# Mutating a minibinder against low molecular weight phosphotyrosine protein phosphatase

The target is low molecular weight phosphotyrosine protein phosphatase from Endopterygota.

Target sequence: MAEVNLFQRHRYLSANYSENRTVQMADKKKALFICLGNICRSPIAEAVFLKTIREAGVADQWEVDSAAIGGWHVGNLPDHRALATMKKHELPYENRARQITKNDFNHYDYIFGMDQENMSDLKSRAPKGSKAKQLFLGDYDTDAPGKIIRDPYYDQGSEGFEQCYVQCVRCCKGFLEKVERGEL

Starting binder: QDFFDGFSDEEKDKLKKILKKLIKIFDKIIKKLRKKGEKKGPDEKEKKIANPLEEMAYLLRRMLVRLEKQ

Co-folded model of the target and the binder:
Amino acid sequence: MAEVNLFQRHRYLSANYSENRTVQMADKKKALFICLGNICRSPIAEAVFLKTIREAGVADQWEVDSAAIGGWHVGNLPDHRALATMKKHELPYENRARQITKNDFNHYDYIFGMDQENMSDLKSRAPKGSKAKQLFLGDYDTDAPGKIIRDPYYDQGSEGFEQCYVQCVRCCKGFLEKVERGEL
Amino acid sequence: QDFFDGFSDEEKDKLKKILKKLIKIFDKIIKKLRKKGEKKGPDEKEKKIANPLEEMAYLLRRMLVRLEKQ
């Protein structure tokens, strides 16, 4: 009885330790959400995906970030309407805008654009032979596949930010489902 | 292959500063016009002015993206 229990505990701890280290070091999936300025759409997408993976119980399997194509907002908090939308939906968010780098294309497994201009920009910036799959986030919208996530920067109010949130919820859920089925 | 390949680093930096300043100016004008329309709803005259300014501000941002691609 005691001998078997000690042997099982030792094997269990050793196997769990090795397996957990392998998952954390080698198998963590990495997603990067991109928009033009990293202050309106991609912060919402990042925050929504963090909530999506937490609710699915897989947050420890993911690294998540967002970045901009252009550098003119680097260091700034998101647009106040994006912050208000995230606060309304209980999405904590403290990141500041950063610009995408060439290394991001080798670090991330999935890099998402919000519209066709983002996709064109990602294609032109990606180093030859880089790892990341460049994905159009709207393709994963279960209700309206292929629809762009429109840039609300010049909107008069907050409705476009709410629509971005709603689209991101559907797209992130649809994307995660495909990854979990082994389709990505 | 970029149009800006013929510019020195100093010229590129100066152009980036000019483009950022122009974008700020256009953003201020657009925001003022949109804020006016927010209270009364946009009219066709306001749209005829604001829409082209947004297109110009977008093009200025595209130039910055090309300059920063290096």

Every structure and binding effect here is computed, and none is measured.

## Asp27Glu

How is predicted binding affected by Asp27Glu? Negatively. Asp27, in the binder's first helix, lies against target Tyr153 and Tyr154 and hydrogen bonds to both. With glutamate, the complex cannot be modelled reliably. The charge is unchanged, so the extra methylene may carry the carboxylate past its partners. The starting design remains the incumbent, the best so far.

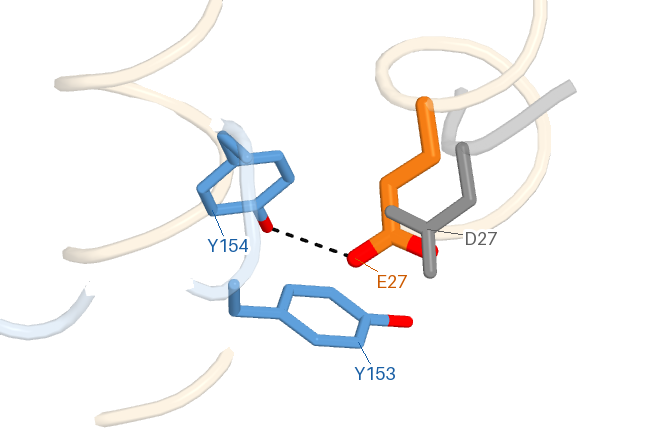
Asp27Glu beside target Tyr153 and Tyr154, with the old side chain gray, the new one orange and target residues blue. Only one of the repeated predictions is pictured each time, with dashes for its possible hydrogen bonds; a bond that most other predictions lack is treated as absent in the text.

## Gly37Ala

Before I order Gly37Ala, does it hurt binding? No, it is predicted to be essentially neutral. Gly37, in the first helix, only grazes target Gln156. Alanine makes no consistent contact, and binder Glu38 loses its own contact with Gln156. A methyl group seems to have little to offer here, and glycine stays.

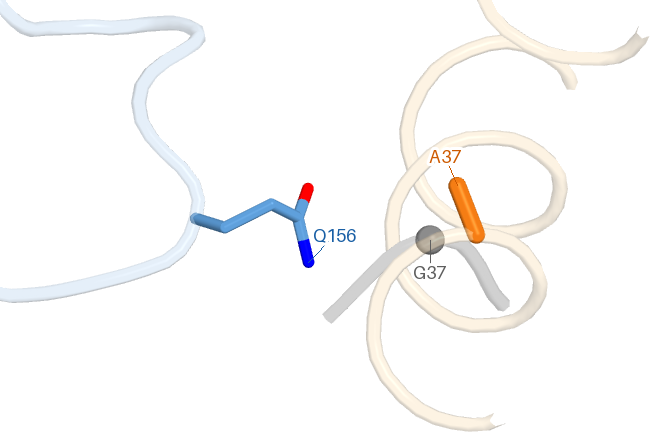
Gly37Ala near target Gln156.

## Glu68Leu

Does Glu68Leu improve binding, or is it a liability? It is a large predicted liability. Glu68, near the end of the binder's second helix, hydrogen bonds to target Gln99 and the backbone of target Gly71. Leucine can make neither bond, and the variant has no dependable placement on the target. A greasy side chain probably suits these polar partners poorly, so the incumbent stands.

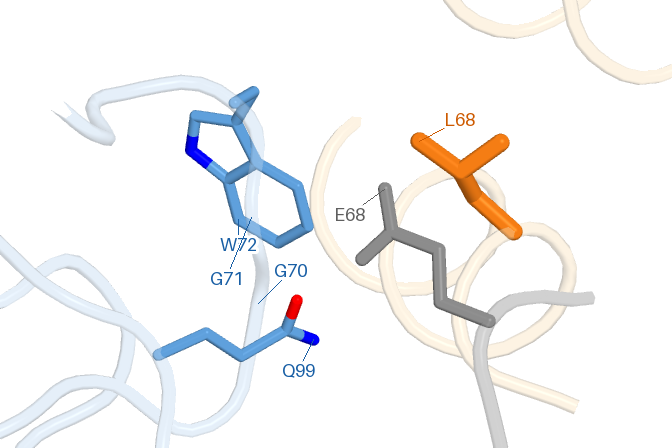
Glu68Leu laid onto the earlier design's pose, with target Gly70, Gly71, Trp72 and Gln99.

## Val65Tyr

Could you tell me whether Val65Tyr improves affinity? No, predicted affinity drops sharply. Val65, in the second helix, nestles against target Ile69 and Trp72 while making a backbone hydrogen bond with target Arg125. The tyrosine variant finds no convincing binding mode. The likely problem is a large ring in a space that fits a compact hydrophobic group, and valine is kept.

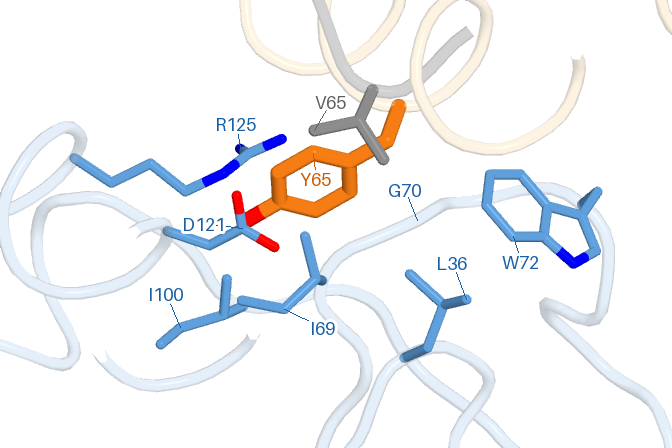
Val65Tyr laid onto the earlier design's pose, with target residues including Ile69, Trp72 and Arg125.

## Lys69Ile

What does Lys69Ile do to predicted binding? Not much. Lys69, at the tip of the second helix, rests on target Ser124, whereas isoleucine leans on target Arg125. Binder Arg34 gains contact with target Tyr154, including a hydrogen bond to its backbone, while binder Val65 loses its bond with Arg125. These exchanges seem to cancel, leaving the incumbent in place.

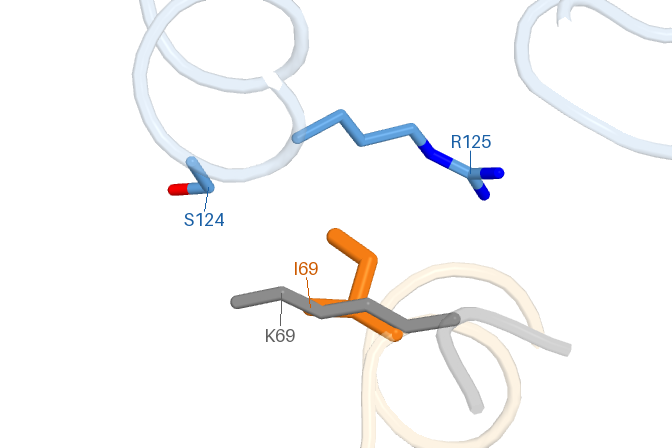
Lys69Ile beside target Ser124 and Arg125.

## Glu38Gln

Would ordering Glu38Gln cost us binding? Yes, binding is expected to suffer. Glu38, in the first helix, touches target Gln156, and with glutamine the binder's position becomes uncertain. The mutation keeps the shape and removes a negative charge, which suggests that charge matters, though the Gln156 contact does not explain why. Glutamate stays.

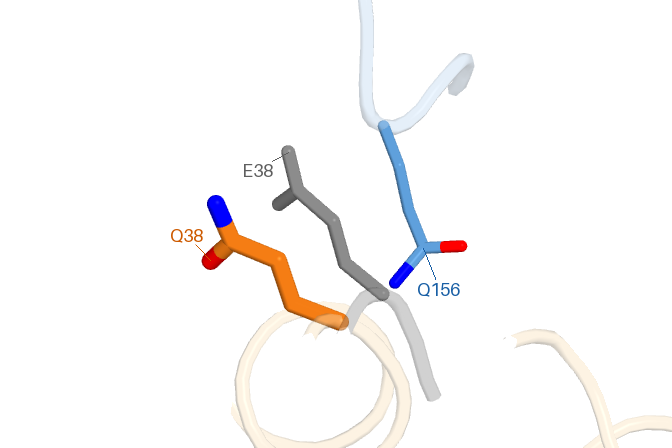
Glu38Gln beside target Gln156.

## Glu54Asn

Is Glu54Asn a help or a liability? It improves predicted binding. Both the old and new side chains at this second-helix position sit against target Tyr154, but contacts shift elsewhere. Binder Ile23 reaches target Trp72, and binder Arg34 settles against target Arg81 despite their shared positive charge. Binder Asp27 loses its contacts with Tyr154 and no longer lies snugly against target Tyr153.

A shorter, neutral side chain may let the helices seat more comfortably, although these mixed changes give no single explanation. The Glu54Asn design becomes the incumbent, and the next step builds on it.

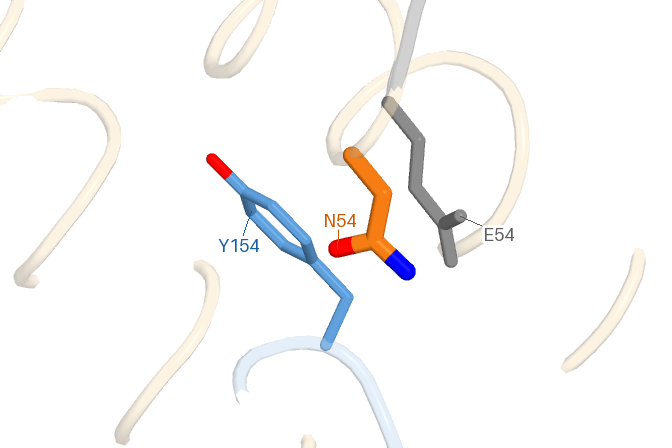
Glu54Asn beside target Tyr154.

## Arg61Asp

Does Arg61Asp raise the binder's affinity? No, computed affinity falls a long way. Arg61, in the middle of the second helix, lies along target Trp72 and hydrogen bonds to target Tyr154. Aspartate leaves the binder without a trustworthy fit. It is probably too short to serve both aromatic residues, and it puts a negative charge where there was a hydrogen bond donor. The mutation is dropped.

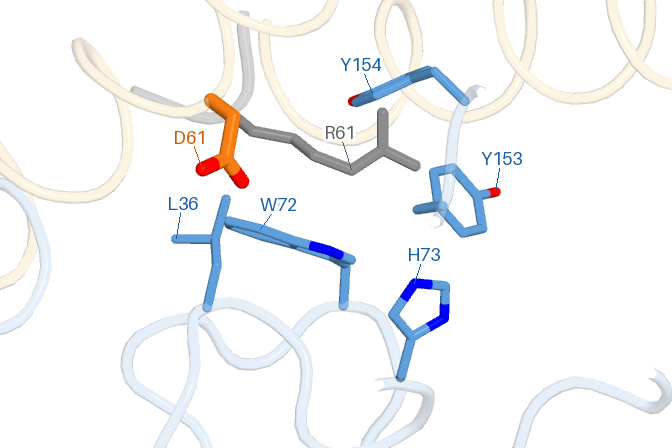
Arg61Asp laid onto the earlier design's pose, with target residues including Trp72, His73 and Tyr154.

## Arg34Asp

How does predicted binding respond to Arg34Asp? It weakens. Arg34, in the first helix, sits close to the like-charged target Arg81, but also hydrogen bonds to the backbone of target Tyr153 and Asp155. Aspartate instead touches and hydrogen bonds to target Gln156. Binder Ile23 also loses target Trp72, and binder Asp27 loses its bond to Tyr153.

Arginine's long reach to the target backbone apparently outweighs any repulsion from its neighbor. The incumbent keeps it.

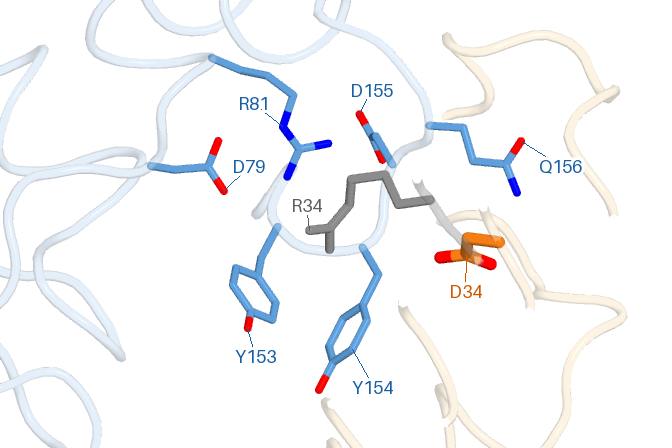
Arg34Asp with target residues including Arg81, Tyr153, Asp155 and Gln156.

## Arg61Tyr

Before Arg61Tyr goes on the order sheet, does it hurt binding? Yes, predicted binding suffers badly. A ring might in principle stack with target Trp72 or Tyr154, the two residues that Arg61 bridges, but no reliable complex emerges. Tyrosine may be too broad and rigid for a spot that a slender, flexible chain can thread. The incumbent is unchanged.

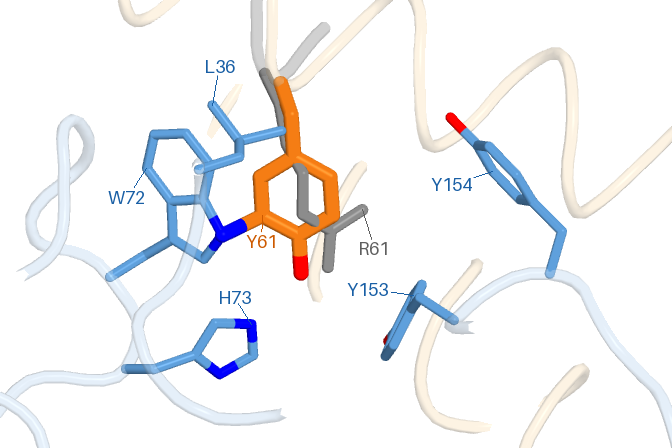
Arg61Tyr with target residues including Trp72, His73 and Tyr154.

## Tyr58Ile

Does Tyr58Ile strengthen binding or undermine it? It undermines it severely in the prediction. Tyr58, in the second helix, rests against target Leu36 and Tyr154. With isoleucine, it is unclear where the binder sits. Hydrophobicity alone seems insufficient, perhaps because a short, branched side chain cannot cover the same surface as tyrosine. The mutation is set aside.

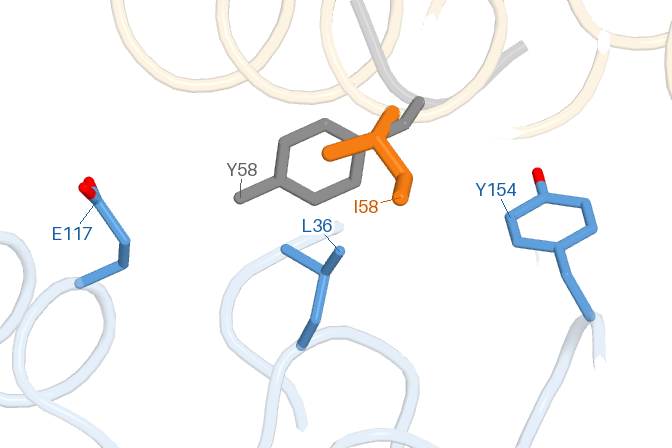
Tyr58Ile with target Leu36, Glu117 and Tyr154.

## Ala57Trp

Can you tell me whether Ala57Trp improves affinity? No, modelled affinity drops steeply. Ala57, in the second helix, just brushes target Tyr154. Tryptophan offers much more surface, yet the variant fails to settle into a credible complex. Its double ring is probably more than the available space can hold, and the incumbent stands.

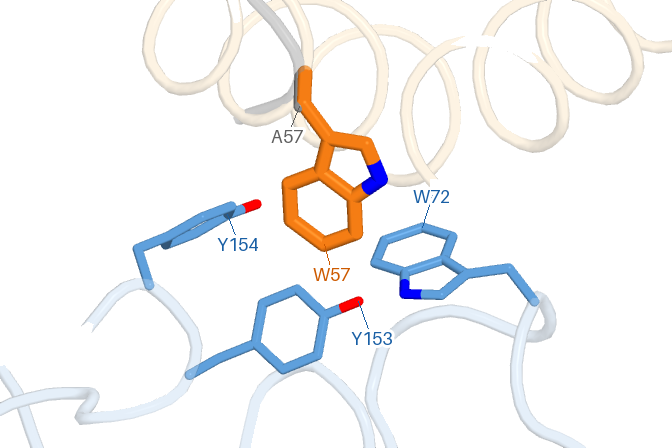
Ala57Trp laid onto the earlier design's pose, with target Trp72, Tyr153 and Tyr154.

## Tyr58Phe

How is predicted binding affected by Tyr58Phe? Negatively. Phenylalanine keeps contact with target Tyr154 but trades target Leu36 for target Asp151. Binder Asp27 regains its contact and hydrogen bond with Tyr154, and binder Arg61 now touches Leu36, without making up the difference.

The loss is milder than with isoleucine, suggesting that the ring does part of the job and the hydroxyl helps too, perhaps by positioning it. Tyrosine stays.

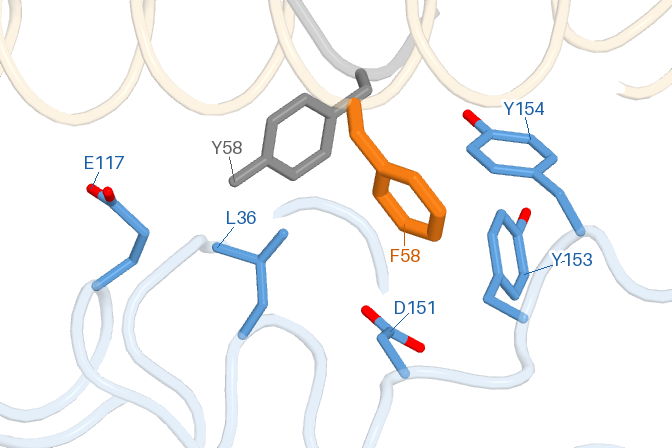
Tyr58Phe with target residues including Leu36, Glu117, Asp151 and Tyr154.

## Arg61Gln

If I order Arg61Gln, will binding suffer? No, it is actually predicted to improve. Glutamine preserves both of arginine's interactions, lying against target Trp72 and hydrogen bonding to target Tyr154. Farther along the helix, binder Glu68 regains its hydrogen bond to target Gln99 and forms a salt bridge with target Arg125.

Taken with aspartate and tyrosine, this suggests that the position needs a fairly long, flexible hydrogen bond donor and can do without positive charge. Arg61Gln joins Glu54Asn in the new incumbent.

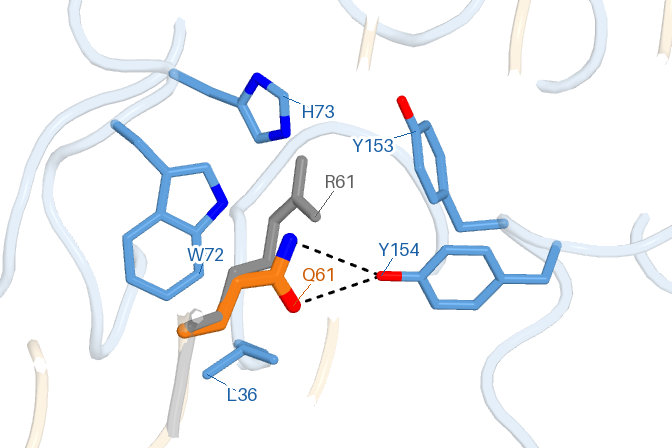
Arg61Gln with target residues including Trp72, His73 and Tyr154.

## Ala57Leu

Is Ala57Leu an improvement or a liability? It is a predicted improvement. In the current incumbent, Ala57 already rests against target Tyr154, and leucine keeps that contact with a larger side chain. Binder Tyr58 also makes contact with Tyr154, and binder Asn54 gains a hydrogen bond to its backbone. In exchange, binder Ile30 leaves Tyr154, Tyr58 loses a hydrogen bond to target Glu117, and binder Glu68 loses its bond to target Gln99.

Leucine plausibly fills room that alanine leaves empty, without the crowding suspected for tryptophan. The mutation is carried forward.

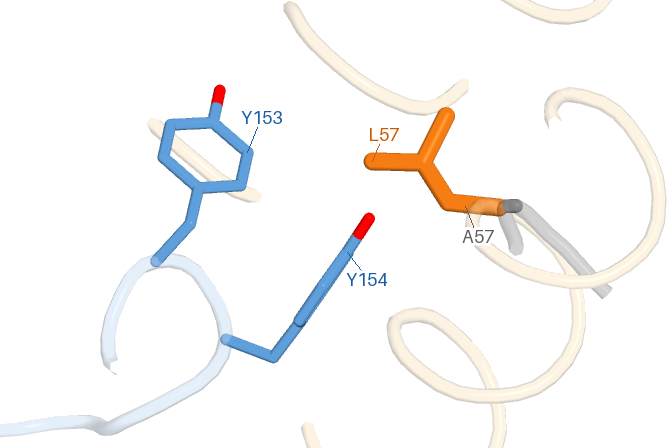
Ala57Leu beside target Tyr153 and Tyr154.

## The resulting design

The best design overall carries Glu54Asn + Ala57Leu + Arg61Gln, all in the second helix. It is predicted to bind far better than the starting design, and its interface is modelled with confidence.

Final binder: QDFFDGFSDEEKDKLKKILKKLIKIFDKIIKKLRKKGEKKGPDEKEKKIANPLNEMLYLLQRMLVRLEKQ

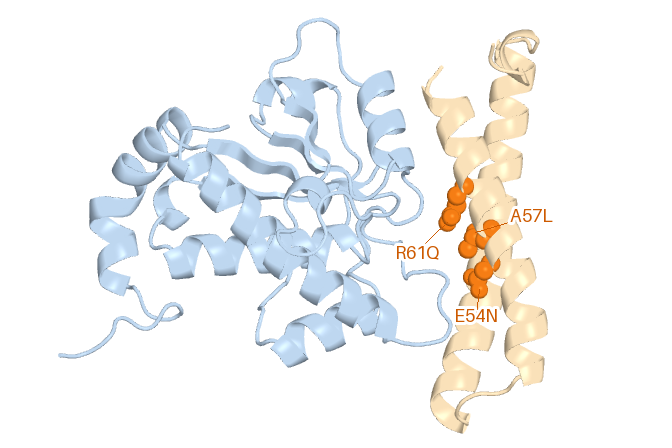
The final complex, with the target pale blue, the binder pale orange and the side chains that differ from the start shown as orange spheres.

## What this target wants from a binder

The predictions favor a binder built around two target aromatics, Tyr154 and Trp72. Binder positions 54, 57, 58 and 61 gather around Tyr154. Of the side chains tried, they do best with a short neutral amide at 54, a medium-sized hydrophobic leucine at 57, tyrosine at 58, which also meets target Leu36, and a flexible glutamine at 61. That glutamine bridges to Trp72, which is further covered by binder Ile23, Leu64 and the compact Val65.

Polar contacts surround this core. The models prefer a short aspartate at binder position 27 to bond with target Tyr153, a long arginine at 34 to reach the target backbone and Asp79, and glutamate at 38, which ends up hydrogen bonding to target His80. Binder Arg62 forms salt bridges with target Glu117 and Asp121, though it was never varied. Glutamate is strongly favored over leucine at 68, even though its contacts come and go. Binder positions 37 and 69 tolerate the one substitution tried at each.

The predictions argue against bulky rings at binder positions 57, 61 and 65, aspartate at 34 or 61, and trimming the tyrosine at 58. Even conservative swaps at 27 and 38 weaken modelled binding, so length and charge both deserve close attention.